Mutations in a nanobody against a cyanobacterial HEAT repeat protein

The target was a HEAT repeat domain-containing protein from Cyanophyceae, or possibly one domain of it. The site was a mostly helical surface with an adjoining loop, mixing acidic side chains and arginines with a few hydrophobic residues.

Target sequence: MTETKYYQQDTDLWHQLIDREKAYLEIRQNFLNSCQSKVELIRKALQNPTERGAALQILNYLTLEERQSLFDELIKLASVGHSDIELVHSAILSFDKIWLLDNIENHAESLLKKGTDEEYRRLLELYIQIDDGLTQRLVMKALQQKDPEIQEAGEDFENYLKTKRENLM

Starting nanobody sequence: QGQLVESGGGLVQPGGSLRLSCADAGDTFSSYTYAWYRQAPGKERELVARISSDGSTDYADFVKGRFTISRDNAKSTLYLQMNSLKPEDTAMYYCARIYGRFVEKLYWGQGTRVTVSA

Co-folded model of the target and the binder:
Amino acid sequence: MTETKYYQQDTDLWHQLIDREKAYLEIRQNFLNSCQSKVELIRKALQNPTERGAALQILNYLTLEERQSLFDELIKLASVGHSDIELVHSAILSFDKIWLLDNIENHAESLLKKGTDEEYRRLLELYIQIDDGLTQRLVMKALQQKDPEIQEAGEDFENYLKTKRENLM
Amino acid sequence: QGQLVESGGGLVQPGGSLRLSCADAGDTFSSYTYAWYRQAPGKERELVARISSDGSTDYADFVKGRFTISRDNAKSTLYLQMNSLKPEDTAMYYCARIYGRFVEKLYWGQGTRVTVSA
């Protein structure tokens, strides 16, 4: 009797979870199909810390063109510390590697020009997960800056790349 | 980038307890690794304990069993519970924010003094 009672309660919880998932999937599909301003709404949600996580999740269901149109906002979020930064890096890493290699430096240029060592370190963290050659180019850029904190970021990541290559040998 | 502010230091008898706190303003607390370091007069600063963003902890050998590091992400506060204090625990205690994922950089607070004497 007691085991049967708990089994029914657990089954009810599972069914509630399934019902809410079904409702969410229906609303999400309606939003994706019917909302004419969905990209702009998602762009604004990425700028709002309370909505940012939901915005990052829904990116997976956008077209390639729609995701690419949001890339400037993604790279901006990838360049500074916040609670969702690893989710942002994961969202960027889900893009095609060849597309990233062709586009990411251009999108990052203004952020680095106005940035501090924070932007350099966070973008170096992202680049290291994409490609070592891409990363080395940003290291060289950091080493050429006048700001000692940015130069230190370049030195730190250059040493990391050397250690990484030695460990793979 | 917020400033790290330690508190909770003081004078305590051997065998006593203290709880240190470190506040770090901003919305990024949950994404960082934090640590407590200490520096006794005339000695080098040394790691006491660290806690990763996922809650994993690591302790210096001299601390095992006596101190507990913890974090409260909702309050953006790091703690060090120090029990069974000994005179050799007398030091300036610093919290550190460890910035970065693959390449770490430490940012230091100003410190809080702990004195353990009869």
């Amino acid at each position: 009797m007691t085991e049967t009672k708990y089994y029914q309660q657990d089954t009810d919880l599972w069914h509630q979870l399934i019902d809410r998932e079904k409702a969410y999937l229906e609303i999400r599909q309606n939003f994706l199909n019917s909302c004419q301003s969905k990209v702009e709404l998602i762009r604004k949600a990425l700028q709002n810390p309370t909505e940012r996580g939901a915005a990052l999740q829904i990116l997976n269901y956008l077209t390639l063109e729609e995701r690419q149109s949001l890339f400037d906002e993604l790279i901006k979020l990838a360049s500074v510390g916040h609670s969702d930064i690893e989710l942002v890096h994961s969202a960027i890493l889900s893009f095609d590697k060849i597309w990233l290699l062709d586009n990411i430096e251009n999108h990052a240029e203004s952020l680095l020009k106005k940035g501090t060592d924070e932007e350099y370190r966070r973008l170096l963290e992202l680049y290291i997960q994409i490609d070592d050659g891409l990363t080395q180019r940003l290291v060289m850029k950091a080493l050429q800056q006048k700001d000692p904190e940015i130069q230190e970021a370049g030195e730190d990541f250059e040493n990391y790349l050397k250690t990484k290559r030695e460990n793979l040998m | 980038q917020g400033q790290l502010v330690e508190s909770g230091g003081g004078l305590v008898q051997p065998g006593g307890s203290l709880r240190l706190s470190c506040a770090d303003a901003g919305d990024t607390f949950s994404s960082y690794t934090y640590a407590w370091y200490r520096q006794a007069p005339g000695k080098e600063r040394e790691l006491v304990a660290r806690i990763s963003s996922d809650g994993s902890t690591d302790y210096a050998d001299f601390v095992k069993g006596r101190f507990t590091i913890s974090r409260d992400n909702a309050k953006s506060t790091l703690y060090l519970q120090m029990n069974s204090l000994k005179p050799e625990d007398t030091a300036m205690y610093y919290c550190a924010r460890i910035y970065g994922r693959f390449v770490e950089k430490l940012y230091w607070g100003q410190g809080t003094r702990v004195t353990v004497s009869a």

Every structure and binding effect described here was computed, not measured. Numbering runs sequentially along each chain and follows no antibody scheme. The 118-residue binder initially met the target through CDR3. Each candidate was built on and compared with the best design so far, called the template.

The first candidate changed Y to L at position 99 in CDR3, where tyrosine lay against target R121 and R122 and hydrogen bonded to the latter. The mutation was predicted to be strongly affinity-enhancing and entered the template. Leucine packed against both arginines and target E118. Binder S31 gained a hydrogen bond to target R122, and the backbones of binder F102 and V103 gained bonds to target E125. The smaller side chain probably let the loop settle more snugly.

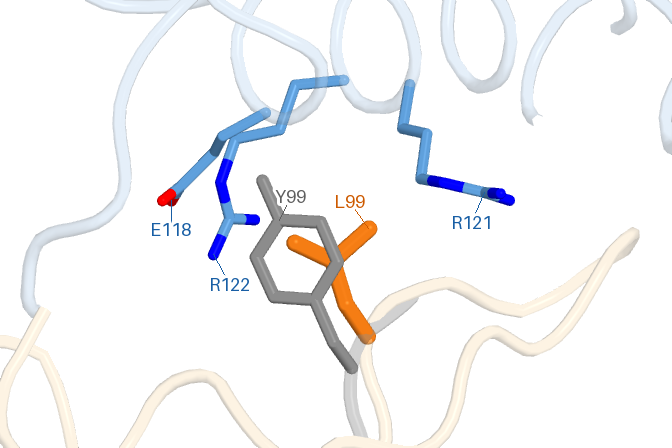
Y to L at position 99, with the old side chain gray, the new one orange, and target E118, R121 and R122 blue. Only one of the repeated predictions is pictured each time, with dashes for its possible hydrogen bonds; some don't hold up in repeat predictions, and the text doesn't count them.

The next candidate combined G to S at position 100 with R to E at position 101. The glycine had grazed target E125, to which the arginine's backbone hydrogen bonded. The predicted verdict was severe impairment, and the binder could not be placed reliably. Crowding at the glycine or repulsion from the acidic surface could have contributed, but this pairing could not separate them.

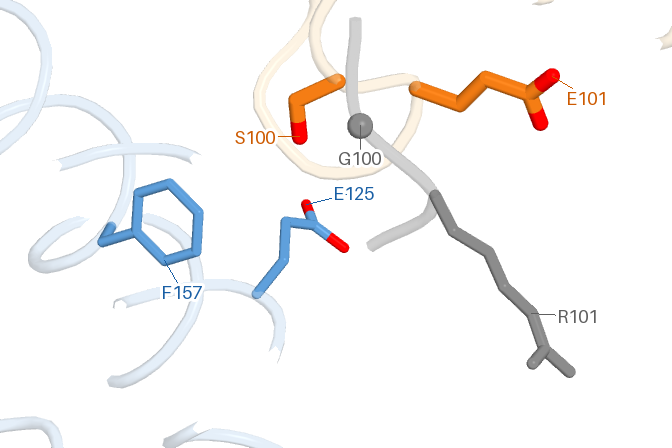
G to S at position 100 and R to E at position 101, laid onto the template's pose beside target E125 and F157.

Another candidate changed F to T at position 102. This CDR3 phenylalanine rested on target E125, I128, Q129 and Y160, with its backbone bonded to E125. Introducing threonine greatly decreased the predicted affinity and left no dependable binding geometry. A short, polar side chain presumably could not cover the surface that the ring had buried.

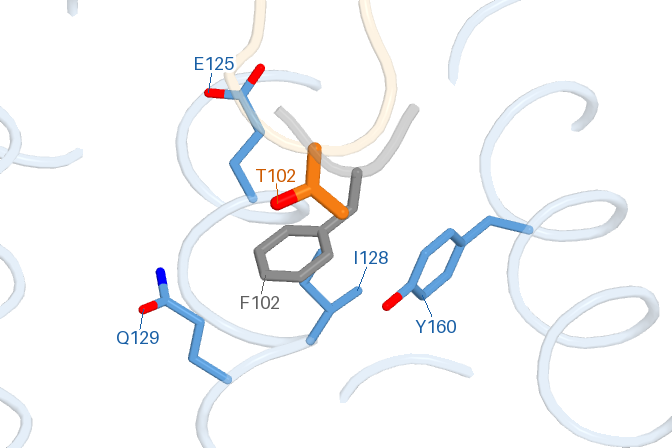
F to T at position 102, with target E125, I128, Q129 and Y160.

In CDR1, Y to K at position 32 replaced a tyrosine that hydrogen bonded to target E118. The binder's modelled hold became much weaker. Lysine found no stable partner, and although binder T28 now touched target G81, the bonds from binder S31 to target R122 and binder V103 to target E125 disappeared. A positive charge near glutamate was apparently no substitute for a hydrogen bond positioned by a rigid ring.

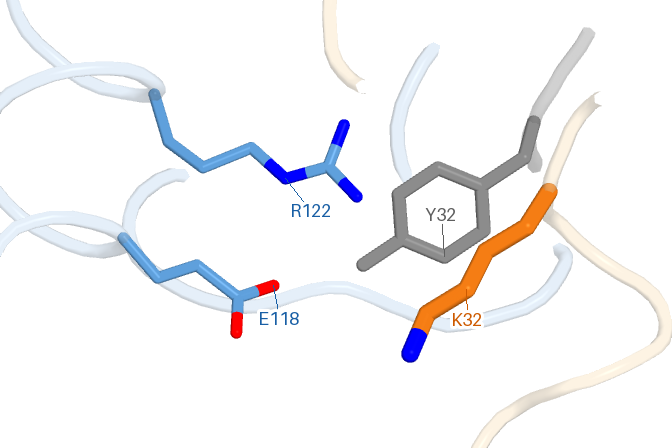
Y to K at position 32, with target E118 and R122.

Back in CDR3, V to Q at position 103 altered a residue that nestled against target D156, F157 and Y160 while its backbone bonded to E125. This candidate was a far weaker predicted hit than the template, with no trustworthy placement. Glutamine was probably too long and polar for a partly aromatic patch that suited compact valine.

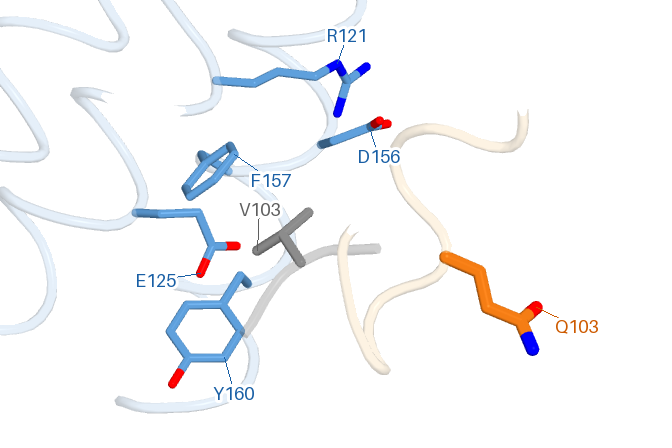
V to Q at position 103, laid onto the template's pose beside target R121, E125, D156, F157 and Y160.

In CDR2, S to I at position 53 replaced a serine with no consistent target contact. Versus the template, this candidate was predicted to be the stronger binder, and the mutation was kept. Isoleucine only brushed target E86, while binder S30 gained a hydrogen bond to the backbone of target S83. So light a touch hardly explained the gain, which may have come indirectly through the seating of CDR1.

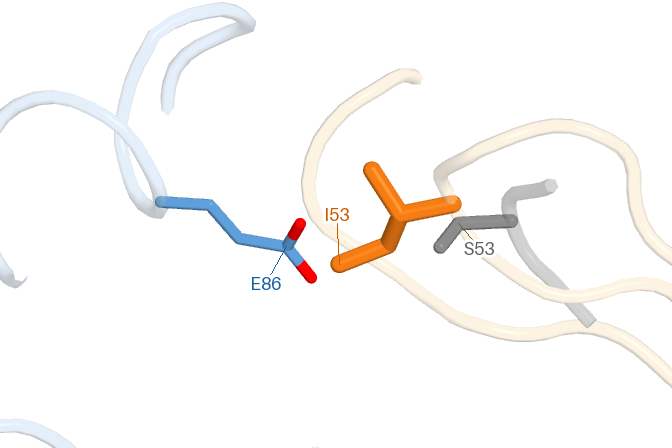
S to I at position 53, with target E86.

Next came G to D at position 100 with F to N at position 102, replacing the glycine beside target E125 and the ring that covered E125, I128, Q129 and Y160. Together they were computed to be strongly affinity-reducing, and no convincing complex emerged. An acid next to glutamate and the loss of hydrophobic packing were both plausible causes.

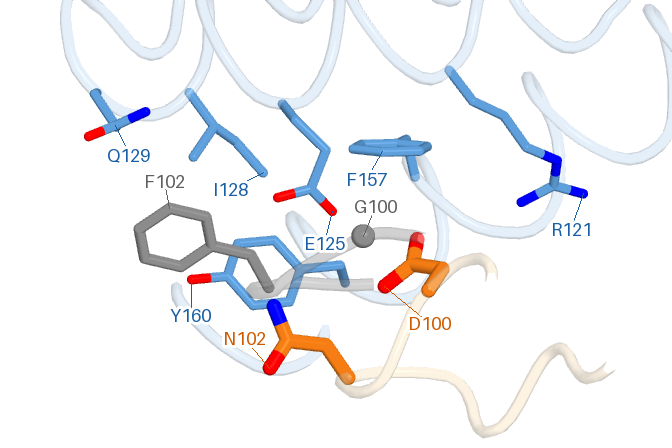
G to D at position 100 and F to N at position 102, laid onto the template's pose near target E125, I128, Q129 and Y160.

The following candidate paired V to P at position 103 with K to R at position 105. Valine had contacted target E125, D156, F157 and Y160, while the CDR3 lysine formed a salt bridge with target E152 and leaned on R121 despite their like charges. The predicted result was a large impairment, with the binder's position unresolved. Proline lacks the backbone NH needed to donate a bond to target E125, a likely liability, though the arginine could also have mattered.

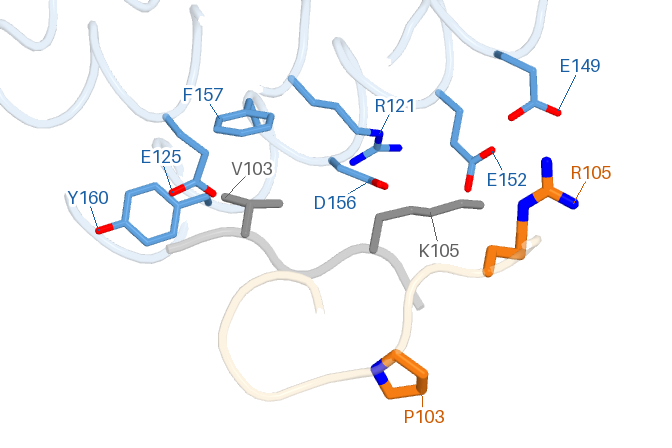
V to P at position 103 and K to R at position 105, laid onto the template's pose near target R121, E125, E152 and F157.

Y to F at position 32 was then combined with F to M at position 102. The tyrosine had bonded to target E118, and the phenylalanine had covered the patch around target I128 and Y160. Introducing both sharply decreased the computed affinity and left the docking uncertain. Though conservative on paper, the pair removed a hydrogen-bonding hydroxyl and a flat packing surface, and either loss might have been responsible.

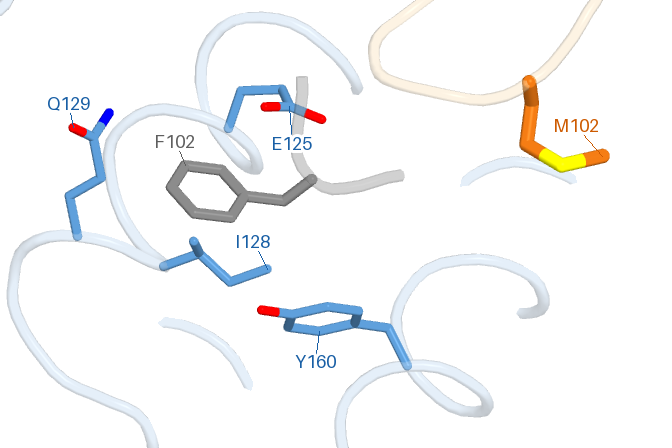
F to M at position 102, laid onto the template's pose beside target E125, I128, Q129 and Y160.

Two CDR1 mutations followed, T to N at position 28 and S to G at position 31. Threonine had touched target G81, while serine lay against G81 and H82 and hydrogen bonded to R122. The modelled hold was stronger, and both joined the template. Asparagine kept the contact with target G81, glycine bonded to R122 through its backbone, and binder I53 now rested on target S83. Glycine may have eased the approach to the target loop, but neither mutation was tested alone.

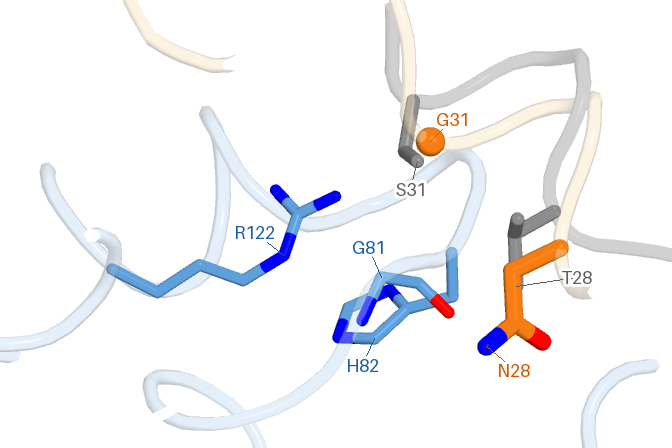
T to N at position 28 and S to G at position 31, with target G81, H82 and R122.

L to Y at position 99 restored the starting residue where leucine had packed against target E118, R121 and R122. This was a weaker predicted hit than the template, so leucine stayed. Tyrosine touched the same three residues, and binder Y32, R101 and K105 gained contacts with target E118, Q129 and E149, respectively. However, binder F102 and V103 lost their backbone bonds to target E125, suggesting that these mattered more than the added contacts.

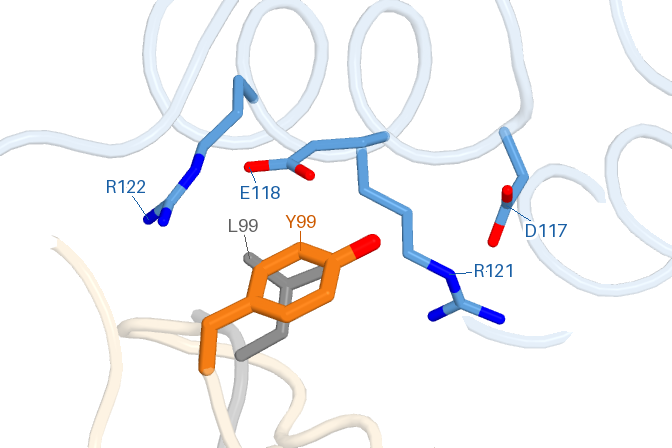
L to Y at position 99, with target D117, E118, R121 and R122.

K to H at position 105 replaced the lysine that lay along target R121 and paired with E152. Versus the template, this was predicted to be much the weaker binder, and its orientation could not be established. Histidine, being shorter and mostly uncharged, probably could not maintain the salt bridge.

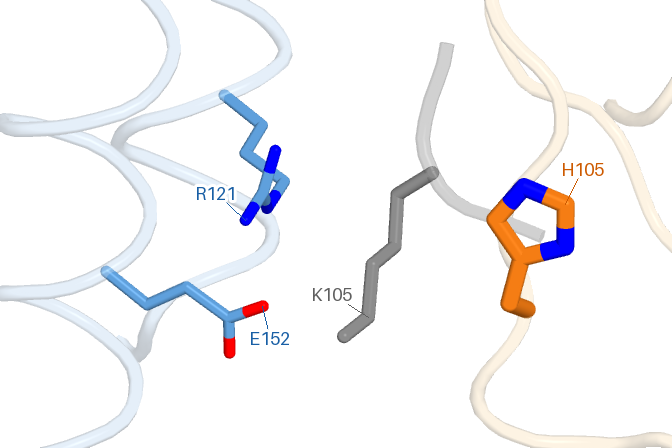
K to H at position 105, laid onto the template's pose beside target R121 and E152.

R to E at position 101 was then tried alone, where arginine had bonded to target E125 through its backbone. The change was roughly affinity-neutral in the prediction and was not kept. Glutamate preserved that bond, although it came near the like charge of target E86. This position seemed to work mainly through its backbone, which cast suspicion on the serine at binder position 100 in the earlier pair, albeit on a different template.

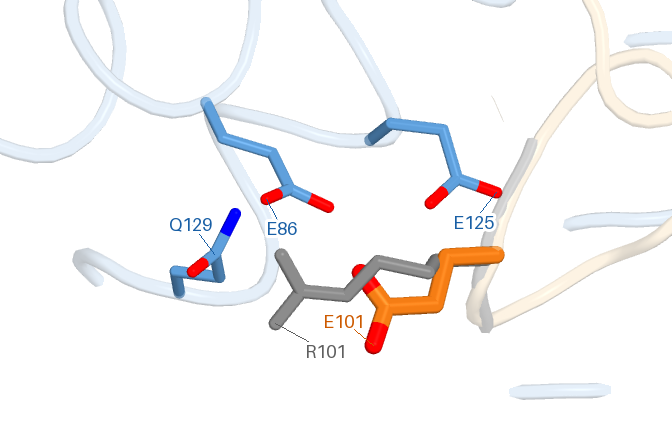
R to E at position 101, with target E86, E125 and Q129.

G to Y at position 100 put a ring where glycine had only skimmed target E125. The binder's predicted hold was far weaker. Tyrosine packed against target R121, R122 and E125, but binder L99 lost contact with R121, and binder F102 and V103 lost their backbone bonds to E125. The ring appeared to make its own contacts by wedging its neighbours away.

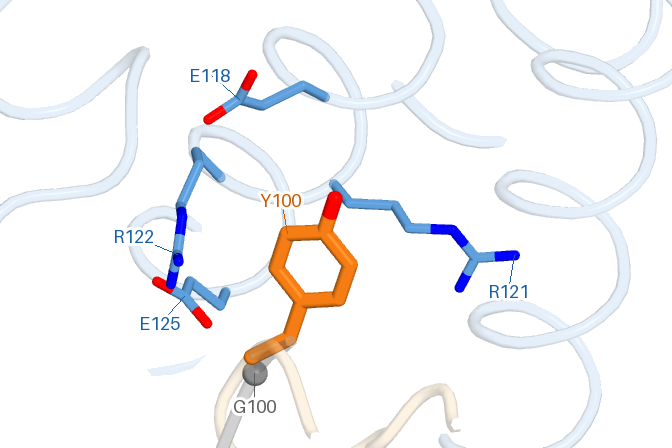
G to Y at position 100, with target E118, R121, R122 and E125.

Another candidate joined G to Y at position 100 with K to R at position 105, changing both the glycine beside target E125 and the lysine paired with target E152. It was a much weaker computed hit than the template and had no credible binding mode. The tyrosine alone could have accounted for that. Arginine offered no rescue, but its own effect remained unknown.

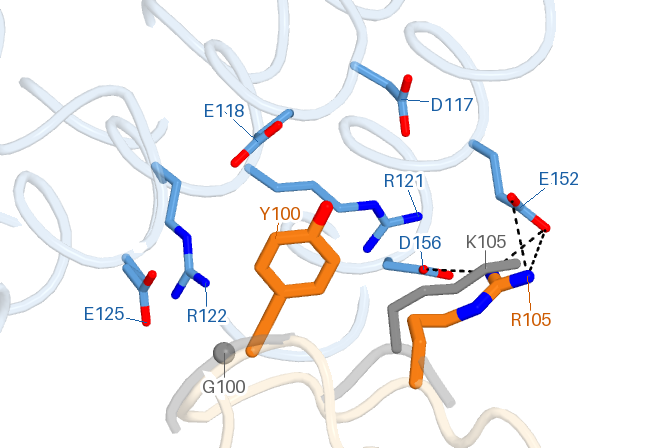
G to Y at position 100 and K to R at position 105, with target residues including R121, R122, E125 and E152.

In CDR1, N to Y at position 28 replaced the asparagine resting on target G81. The candidate was expected to bind about as well as the template, which was retained. Tyrosine reached target V80 as well as G81, suggesting a peripheral position with room for bulk but little reward for it.

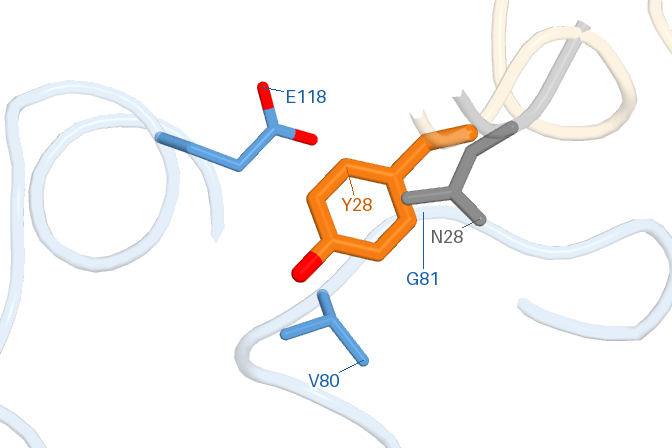
N to Y at position 28, with target V80, G81 and E118.

At the end of CDR3, Y to R at position 107 changed a tyrosine in only glancing contact with target D117. The mutation was predicted to be strongly affinity-reducing. Arginine lightly touched target D117 and E149, and these contacts did not explain the loss. The tyrosine may have supported the binder's own loop.

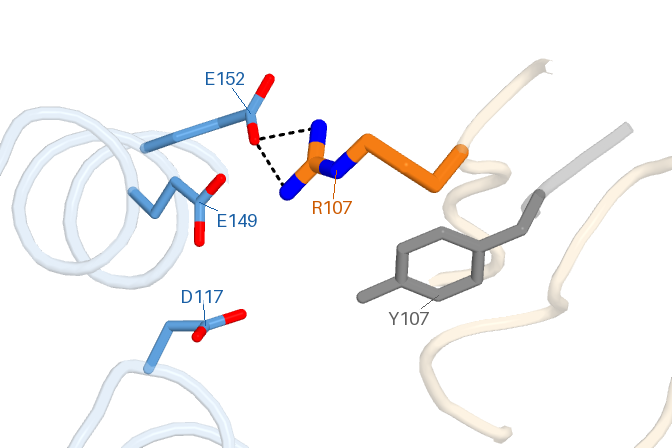
Y to R at position 107, with target D117, E149 and E152.

G to H at position 100 was paired with F to L at position 102, again replacing the glycine near target E125 and the ring over E125, I128, Q129 and Y160. The computed verdict was severe impairment, without a well-defined complex. Histidine may have crowded the loop while leucine underfilled the ring's place, though their shares could not be separated.

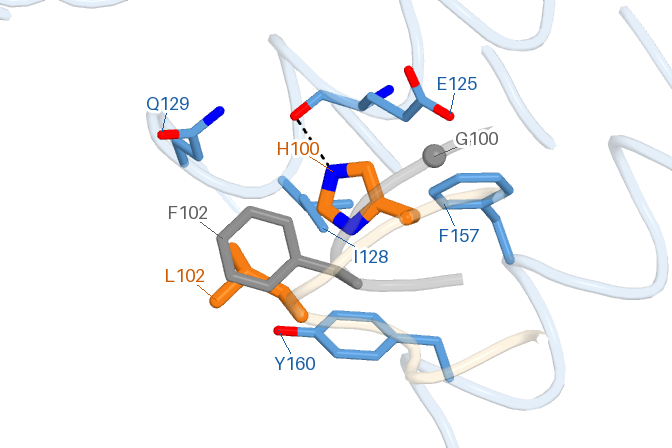
G to H at position 100 and F to L at position 102, with target E125, I128, Q129, F157 and Y160.

The best design overall was the tenth candidate, predicted to bind far better than the start. It carried T to N at position 28, S to G at position 31, S to I at position 53 and Y to L at position 99, and its interface was modelled with confidence.

Final sequence: QGQLVESGGGLVQPGGSLRLSCADAGDNFSGYTYAWYRQAPGKERELVARISIDGSTDYADFVKGRFTISRDNAKSTLYLQMNSLKPEDTAMYYCARILGRFVEKLYWGQGTRVTVSA

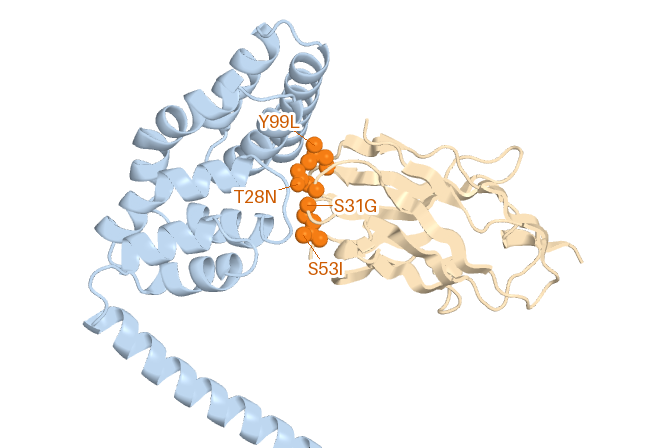
The final complex, with the target pale blue, the binder pale orange and the side chains that differ from the start as orange spheres.

Taken together, the predictions favored a CDR3 seated so that the backbones of binder positions 101 to 103 could all hydrogen bond to target E125. That went with leucine at 99 against the target's arginines, glycine at 100, phenylalanine at 102 over target I128 and Y160, and compact valine at 103 against target F157. They also favored lysine at 105 for its salt bridge to target E152, tyrosine at 32 for its bond to target E118, and, for less clear reasons, tyrosine at 107. Near the target loop, they preferred hydrophobic isoleucine at 53 and the pairing of asparagine at 28 with glycine at 31.

Binder positions 28 and 101 each tolerated a quite different side chain. The predictions argued against bulk at 100, tyrosine at 99, polar replacements at 102 or 103, histidine at 105, and exchanging the tyrosine at 32 or 107 for a positive charge, however acidic the nearby target surface looked.